User: The target is mitochondrial glutaredoxin-2 from Apocrita: MGSVSSTKRPIMPSTRDLVNELIAKDSIVIFSKTYCPYCTMAKKVFDSLKKTYTAVELDDREDAQEIQDVLGEITGARTVPRVFLNGECLGGGTDVKKLYENGELEKKF

The starting nanobody, numbered sequentially like the target, is: EVQLLESGGGLVQPGGSLRLSCAASGFTDDDPILSWVRQAPGKGPEWVSGIEVSDGDTYYADSVQGRFTISRDNSKNTLYLQMNSLRAEDTAVYYCARVDDYDVDDSDKEPWFESRGQGTLVTVSS

Computed backbone of the complex, before any changes:
Amino acid sequence: MGSVSSTKRPIMPSTRDLVNELIAKDSIVIFSKTYCPYCTMAKKVFDSLKKTYTAVELDDREDAQEIQDVLGEITGARTVPRVFLNGECLGGGTDVKKLYENGELEKKF
Amino acid sequence: EVQLLESGGGLVQPGGSLRLSCAASGFTDDDPILSWVRQAPGKGPEWVSGIEVSDGDTYYADSVQGRFTISRDNSKNTLYLQMNSLRAEDTAVYYCARVDDYDVDDSDKEPWFESRGQGTLVTVSS
């Protein structure tokens, strides 16, 4: 069994609802911070494919940590970027770039 | 241990150009992006540009896209930032930094900023 205590803050039901609403907001949703180069990497991939996306910028949100806690719960990682396509988590920036470079990302459209 | 030393800053008029250099050592193939980060007086740090160590792909913040060019001399582990068409808002201390994703307990904090050099001051003023 892995870690016995992985969460310090309770995850509020309203935050889960919010994150689910954000994921459903567009076909491509990127949870992002504007100062994060991996977030820019992910955005560049979709720009190269000429796909529009919604970026949820967490930089100045008061609930950023709570959102990242939910992302950690549902995807296994709380770091940004967290990239969703039609509700499916594709992973982070390097995961998205790998899918793009090996041609697998294009198949998901 | 990673060691980073920036140079090339100075005073320049709007519309001018500068090239920054960063001597970088002690990083490994696990360090996927080397970056320039800047901090204007009284503001938080702002990521400017990055280059992937492995393949040389480059990335830019919207605020500098088309004006700045990041490059790296692989043989010398030297990172460069060519800054053209400089504006007053580009005034800042510029740092080179190693950028990693960080674990879940550091979400409000950018530890990559702690893995930076001492910085080089760029002042854009007429």

Advisor: All structures and outcomes here come from comparing computed models, not from measurements.

User: The binder swaps Ser35→Asp/Tyr59→Ala would impair recognition of the target. True?

Advisor: True, predicted recognition is greatly impaired. Tyr59 in CDR2 lies against target Thr40, Met41 and Lys44 and hydrogen-bonds to Lys97, while Ser35 in CDR1 only grazes target Pro37. Losing the large ring may be the cost, but the candidate has no reliable placement to inspect. The starting design remains the template, the best design so far, on which candidates are built.

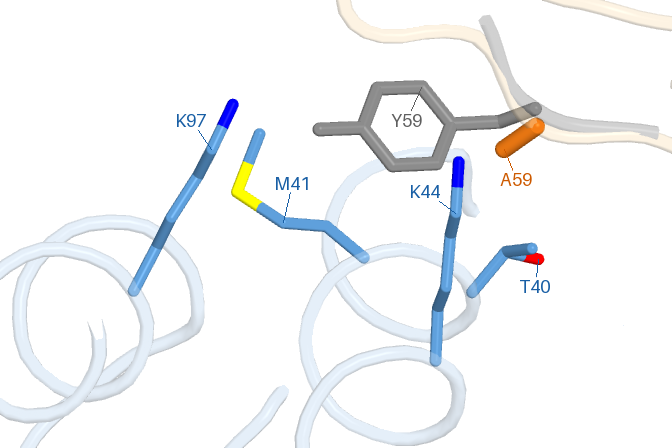
Tyr59→Ala is overlaid on the earlier pose, with the old side chain gray, the new orange, and target Thr40, Met41, Lys44 and Lys97 blue. Only one of the repeated predictions is pictured each time, with dashes for its possible hydrogen bonds; only those that persist from model to model count as bonds in the text.

User: Is binding preserved, improved, or reduced following Val104→Tyr/Ser107→Trp?

Advisor: Roughly preserved, in the prediction. Both CDR3 positions start at the interface's fringe. Tyr104 gains a backbone hydrogen bond with target Lys33, but Trp107 finds no lasting partner. Neither swap is kept.

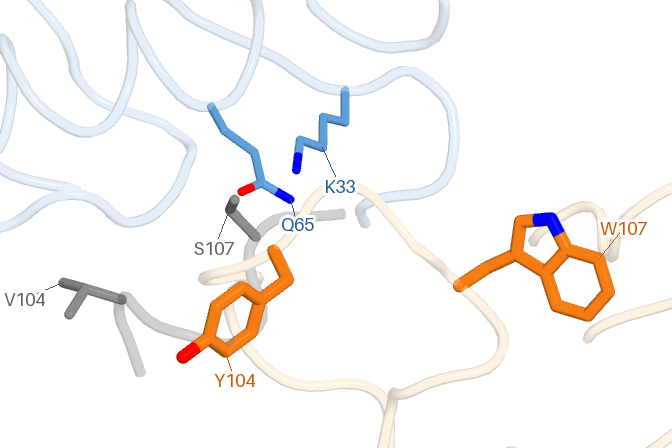
Val104→Tyr/Ser107→Trp appears near target Lys33 and Gln65, with the old binder overlaid on the new pose.

User: Any binding penalty from Asp57→Ser/Tyr59→Trp/Val104→Asp/Ser107→Asp?

Advisor: Yes, a large predicted penalty, with no dependable complex. Serine cannot reproduce the salt bridge from CDR2's Asp57 to target Lys97, and tryptophan may fit Tyr59's place poorly. The two peripheral swaps could also contribute.

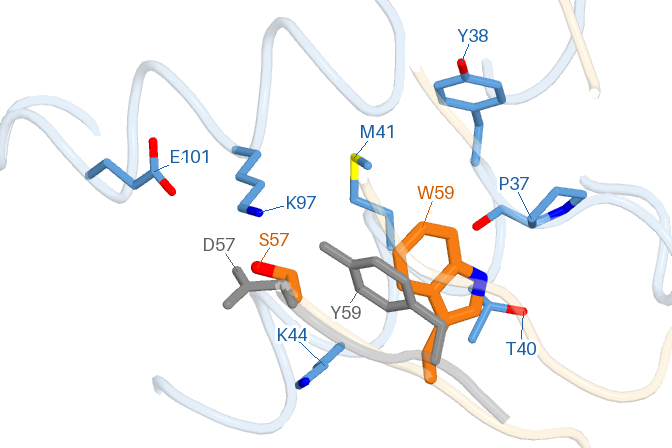
Asp57→Ser/Tyr59→Trp is overlaid on the earlier pose beside target Met41, Lys44 and Lys97.

User: Val104→Asn/Asp108→Asn would impair recognition. True?

Advisor: Not true; modelled recognition stays about steady. In CDR3, Asn108 settles closer against target Gln65, while position 104 loses its faint touch on target Arg78. Binder Trp112 also stops resting on target Tyr35. The changes may offset each other, and the template stands.

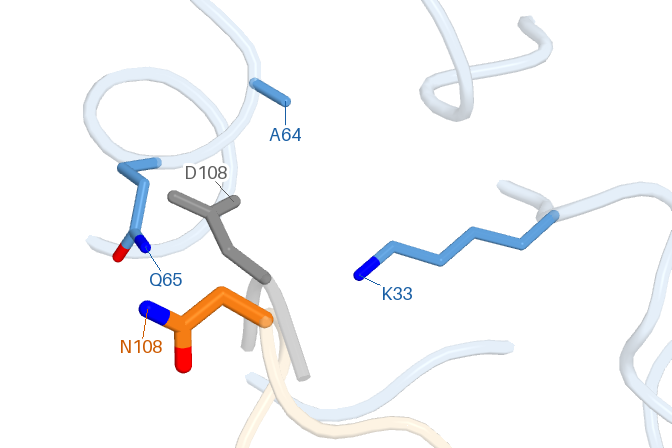
Asp108→Asn is shown with target Lys33, Ala64 and Gln65.

User: How does binding fare after Asp57→Gln/Glu110→Trp?

Advisor: It is predicted to fall. Glutamine removes the charge that pairs with target Lys97, which may outweigh any relief of repulsion from target Glu101. In CDR3, Glu110 only brushes target Tyr35, and where its bulky replacement would sit is uncertain.

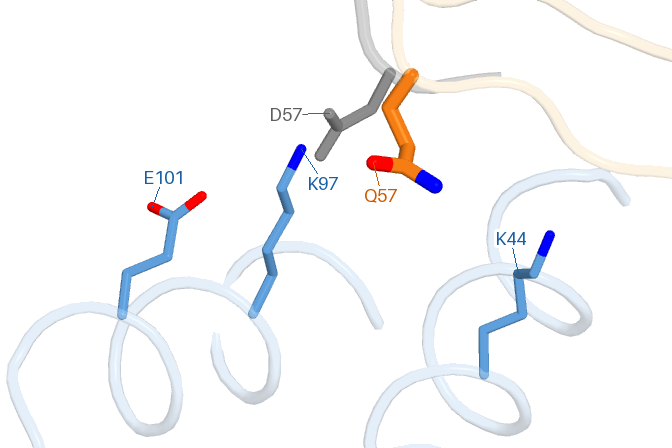
Asp57→Gln is shown with target Lys44, Lys97 and Glu101.

User: Any penalty from Ile33→Trp/Ser35→Phe?

Advisor: Yes, binding is expected to weaken. Ile33 in CDR1 nestles against target Pro37 and Tyr38, with binder Ser35 nearby. Two large rings might crowd this patch, though no convincing arrangement emerges to confirm it.

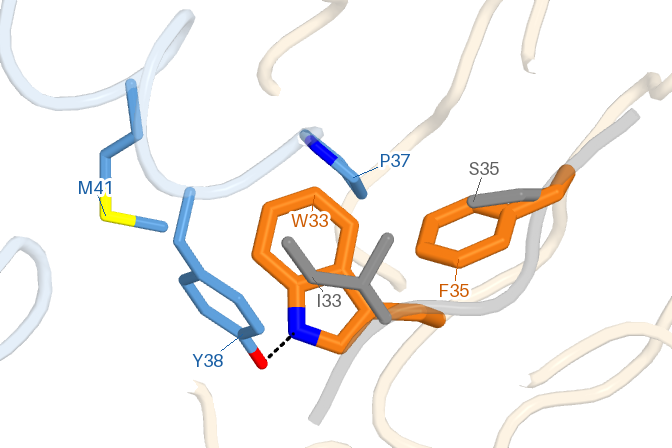
Ile33→Trp/Ser35→Phe appears beside target Pro37, Tyr38 and Met41.

User: Ile33→Val/Asp55→Tyr/Tyr59→Phe/Asp100→Gly would impair recognition. True?

Advisor: True, and severely, in the model. Target Lys97 loses two partners, the charge of CDR2's Asp55 and the hydroxyl of binder Tyr59. Valine also offers less surface to target Pro37, and glycine may loosen CDR3. With the complex unresolved, no single swap can be blamed.

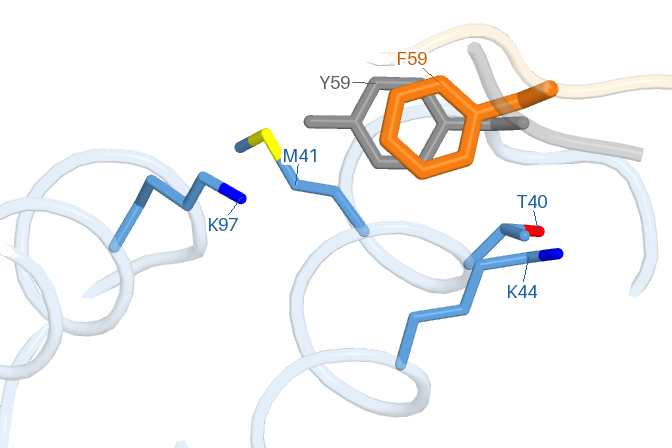
Tyr59→Phe is shown with target Thr40, Met41, Lys44 and Lys97.

User: Is binding preserved, improved, or reduced following Asp55→Tyr/Asp108→Phe?

Advisor: Greatly reduced, by prediction, and the binder's placement is uncertain. Asp55 forms a salt bridge with target Lys97, whereas Asp108 hardly reaches target Gln65. The lost bridge is the likelier cause, though it is not isolated.

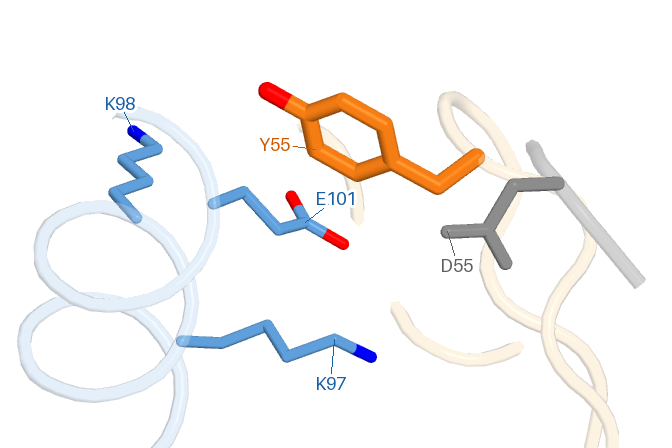
Asp55→Tyr appears beside target Lys97, Lys98 and Glu101.

User: Any penalty from Ile33→Tyr/Tyr59→Met/Tyr102→Val/Glu110→Asp?

Advisor: Yes, a heavy computed penalty, leaving the new contacts unknown. Tyr102 and Glu110 in CDR3 are marginal contacts, so suspicion falls on the central pair. Flexible methionine lacks Tyr59's flat ring and hydroxyl, and Tyr33 adds bulk beside target Pro37 and Tyr38.

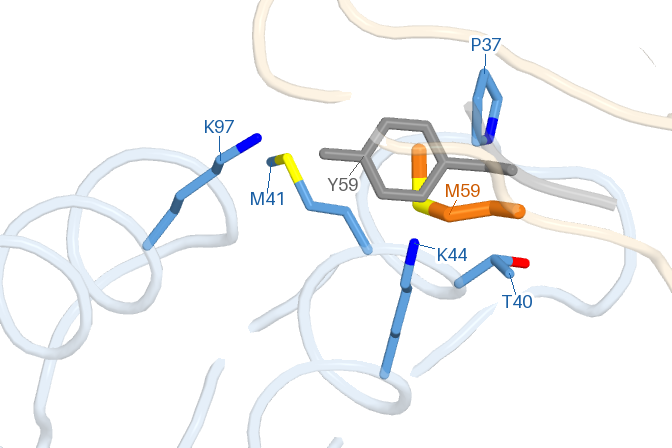
Tyr59→Met is shown with target Thr40, Met41, Lys44 and Lys97.

User: Thr58→Ile/Tyr59→Arg/Asp105→Pro/Trp112→Ser would impair recognition. True?

Advisor: True, predicted recognition drops sharply, with no clear docking. Arginine would bring positive charge near target Lys44 and Lys97, and serine cannot cover target Tyr35 as Trp112 does. Thr58's backbone hydrogen bond with target Lys44 need not depend on threonine, while proline may constrain CDR3 near target Arg78.

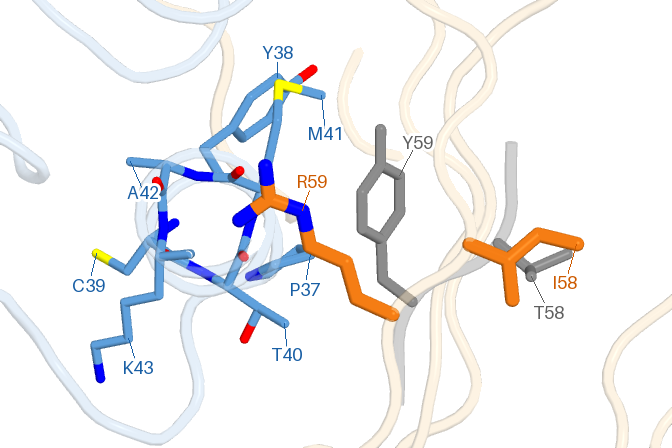
Thr58→Ile/Tyr59→Arg is overlaid on the earlier pose beside target Pro37 through Lys43.

User: What happens to binding with Pro32→Val/Ile33→Ser?

Advisor: It is predicted to be much reduced. Both original CDR1 residues lean on target Tyr38, and Ile33 also covers target Pro37. Small, polar serine probably suits these rings poorly, although the candidate yields no trustworthy geometry.

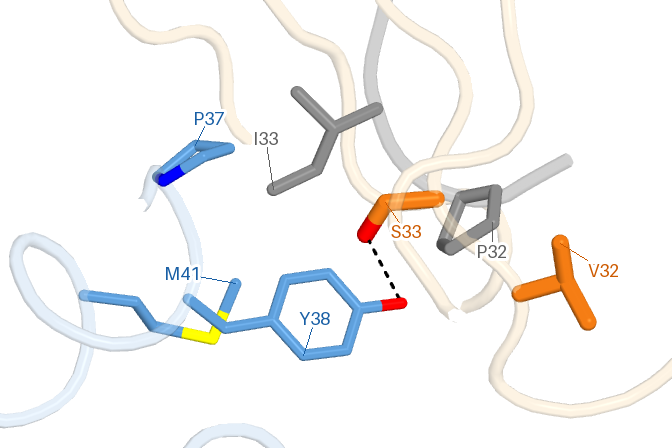
Pro32→Val/Ile33→Ser appears beside target Pro37, Tyr38 and Met41.

User: Any penalty from Ile33→Trp/Glu52→Val/Val104→Tyr/Glu110→Val?

Advisor: Essentially none predicted, and no bonus either. The binder shifts. Trp33 keeps the contacts with target Pro37 and Tyr38, adds Met41 and hydrogen-bonds to Tyr38. Tyr104 spreads over target Tyr35 through Tyr38, and Val110 meets target Tyr35. However, CDR2's Glu52 bridge to target Lys97 disappears, and framework Trp47 leaves target Tyr35. Tryptophan can therefore fit at position 33 in this setting, but gains and losses seem to balance. The template is unchanged.

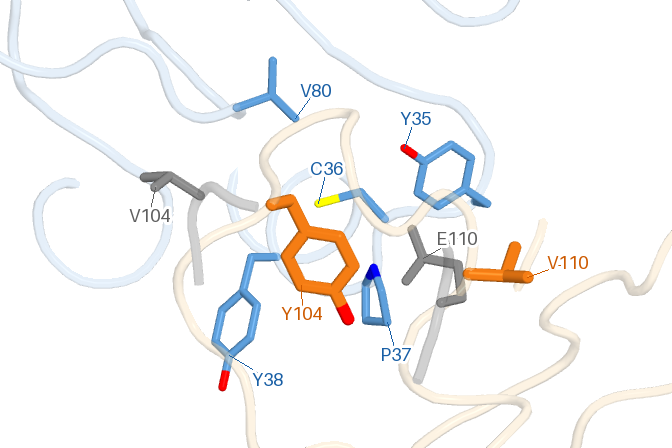
Val104→Tyr/Glu110→Val appears near target Tyr35 through Tyr38, with the old binder overlaid on the new pose.

User: Ile33→Trp/Ser107→Leu/Trp112→Ile would impair recognition. True?

Advisor: True, modelled recognition suffers, and no settled complex forms. Isoleucine removes the ring that rests on target Tyr35, and Trp33 may need accompanying changes that are absent here. Ser107 has little contact to lose.

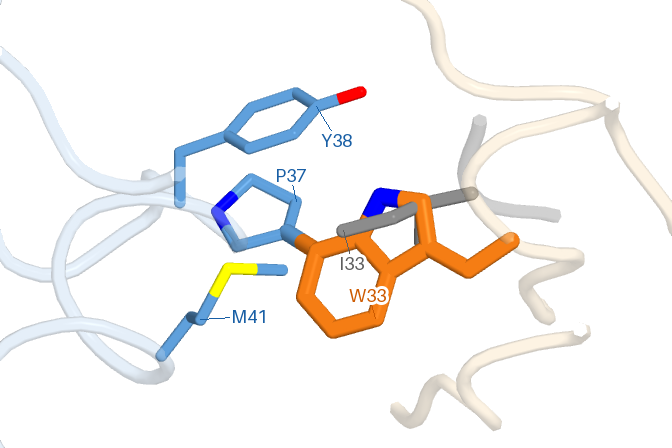
Ile33→Trp is shown with target Pro37, Tyr38 and Met41.

User: Is binding preserved, improved, or reduced following Glu52→Ser/Tyr59→Gln/Asp108→Gln?

Advisor: Strongly reduced, in the prediction. Glu52 and Tyr59 both engage target Met41 and Lys97, while Asp108 is peripheral. Smaller polar replacements plausibly leave the greasy methionine uncovered, though their positions cannot be trusted.

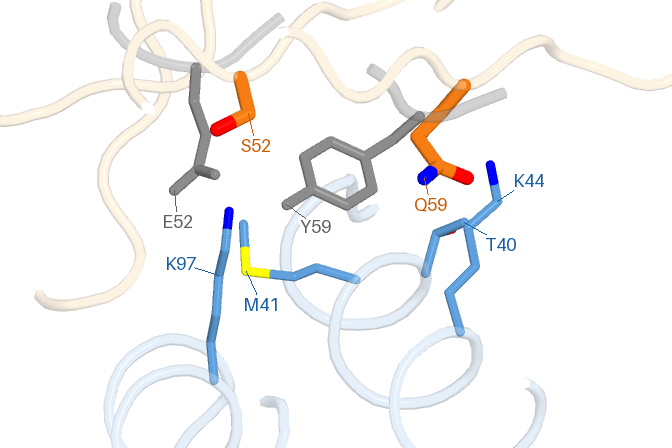
Glu52→Ser/Tyr59→Gln appears beside target Thr40, Met41, Lys44 and Lys97.

User: Any penalty from Val99→Leu/Asp101→Met?

Advisor: Yes, a predicted penalty. In CDR3, Val99 sits against target Pro37, and Asp101 against target Tyr38. Longer side chains may overfill that space, but there is no reliable fit to check.

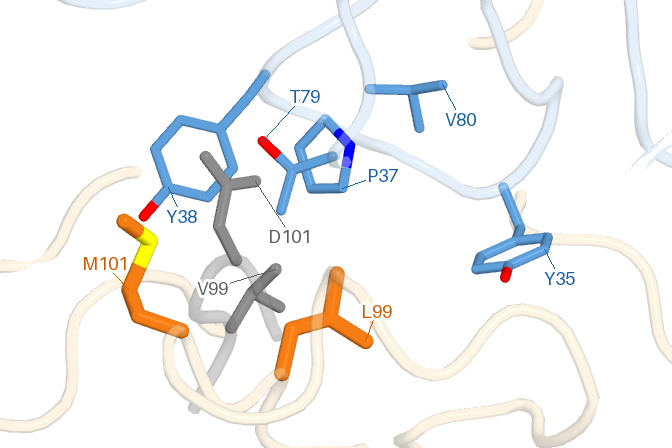
Val99→Leu/Asp101→Met is shown with target Tyr35, Pro37 and Tyr38.

User: Pro32→Val/Ser107→Thr/Asp108→Gln would impair recognition. True?

Advisor: Not true; recognition is predicted to improve. Val32 touches target Tyr38 less than proline does, and positions 107 and 108 give up their faint contacts, while binder Asp106 now rests on target Gln65. These contacts do not readily explain the gain. Val32's presence does suggest that serine is the main problem in Pro32→Val/Ile33→Ser. All three swaps enter the template.

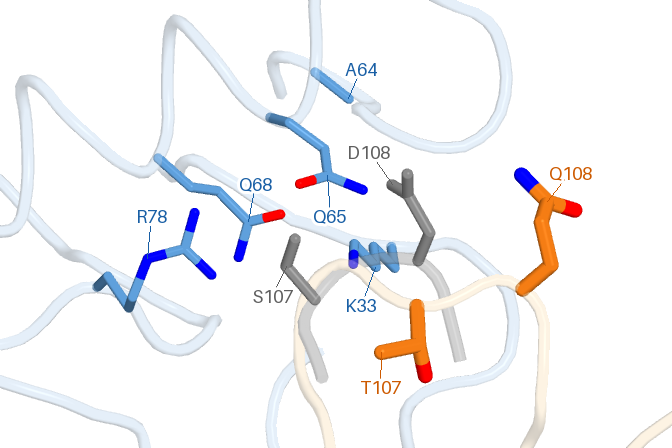
Ser107→Thr/Asp108→Gln appears beside target Lys33, Gln65 and Gln68.

User: On that template, is binding preserved, improved, or reduced following Glu52→Tyr/Asp101→Pro?

Advisor: Improved, by prediction. Tyr52 trades a salt bridge with target Lys97 for packing across target Met41, Thr94 and Lys97. Pro101 stays against target Tyr38 but gives up hydrogen bonds to it and to target Thr94. Binder Ile33 now reaches target Met41, and binder Asp57 adds a bridge to target Lys44 and escapes target Glu101, although binder Glu110 stops packing against target Tyr35. Broader nonpolar coverage and a stiffer loop could each help. Both swaps are carried forward.

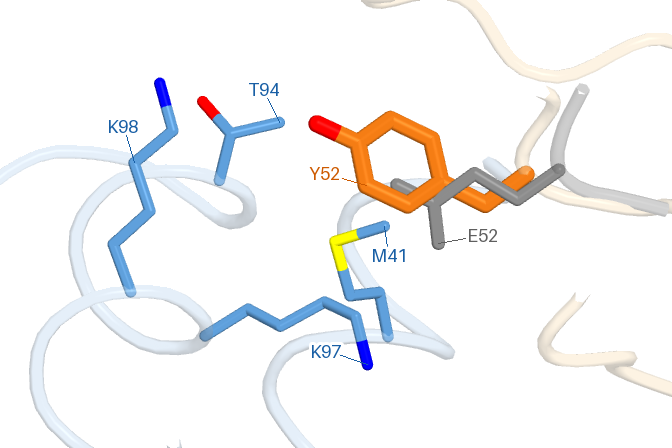
Glu52→Tyr is shown with target Met41, Thr94, Lys97 and Lys98.

User: Any penalty from Asp31→Glu/Tyr102→Glu/Val104→Gly/Trp112→Tyr?

Advisor: None; it's a predicted bonus. In CDR1, Glu31 turns a glancing contact into a salt bridge with target Lys98, probably through its longer reach. Glu102 still only skims target Thr79, Gly104 loses valine's packing on target Val80, and Tyr112 meets target Tyr35 more lightly than tryptophan. The bridge is a plausible contributor, but the four swaps come together, and all are kept.

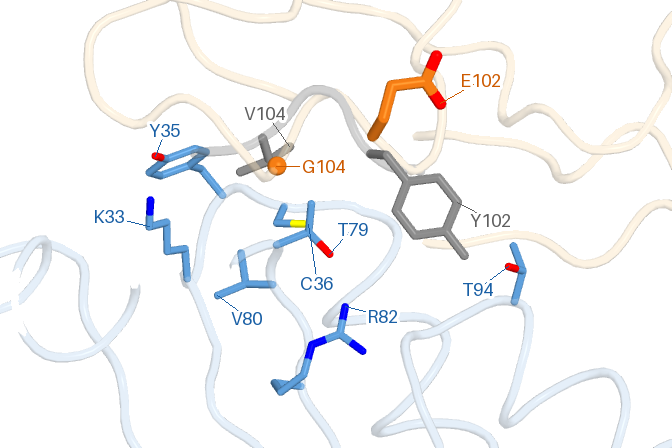
Tyr102→Glu/Val104→Gly appears beside target Lys33, Thr79 and Val80.

User: Which design is best overall?

Advisor: The one carrying Asp31→Glu/Pro32→Val/Glu52→Tyr/Asp101→Pro/Tyr102→Glu/Val104→Gly/Ser107→Thr/Asp108→Gln/Trp112→Tyr. It is predicted to bind far better than the start, with a confidently modelled interface: EVQLLESGGGLVQPGGSLRLSCAASGFTDDEVILSWVRQAPGKGPEWVSGIYVSDGDTYYADSVQGRFTISRDNSKNTLYLQMNSLRAEDTAVYYCARVDPEDGDDTQKEPYFESRGQGTLVTVSS

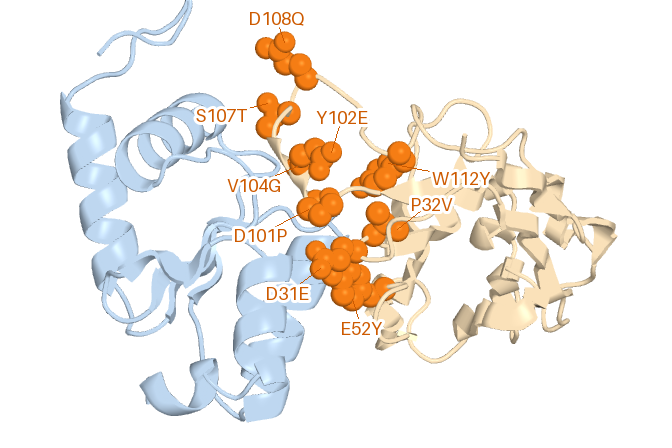
The final complex shows the target in pale blue and the binder in pale orange, with side chains that differ from the start as orange spheres.

User: What does this target want from a binder?

Advisor: The predictions favor snug nonpolar coverage of target Pro37, Tyr38 and Met41, supplied by binder Ile33, Trp47, Val99 and Pro101, with tyrosines at 52 and 59. Around that core they favor acidic binder residues: Glu31 for target Lys98, Asp55 and Asp57 for target Lys97, Asp57 also for target Lys44, and Asp105 for target Arg78. Binder Thr58 adds a backbone hydrogen bond, while positions 104, 107 and 108 accept varied side chains.

They disfavor replacing binder Tyr59, neutralizing Asp55 or Asp57, putting a small polar residue at 33, or enlarging 33 and 35, or 99 and 101, together. Every candidate combines swaps, so these preferences for individual positions remain inferences.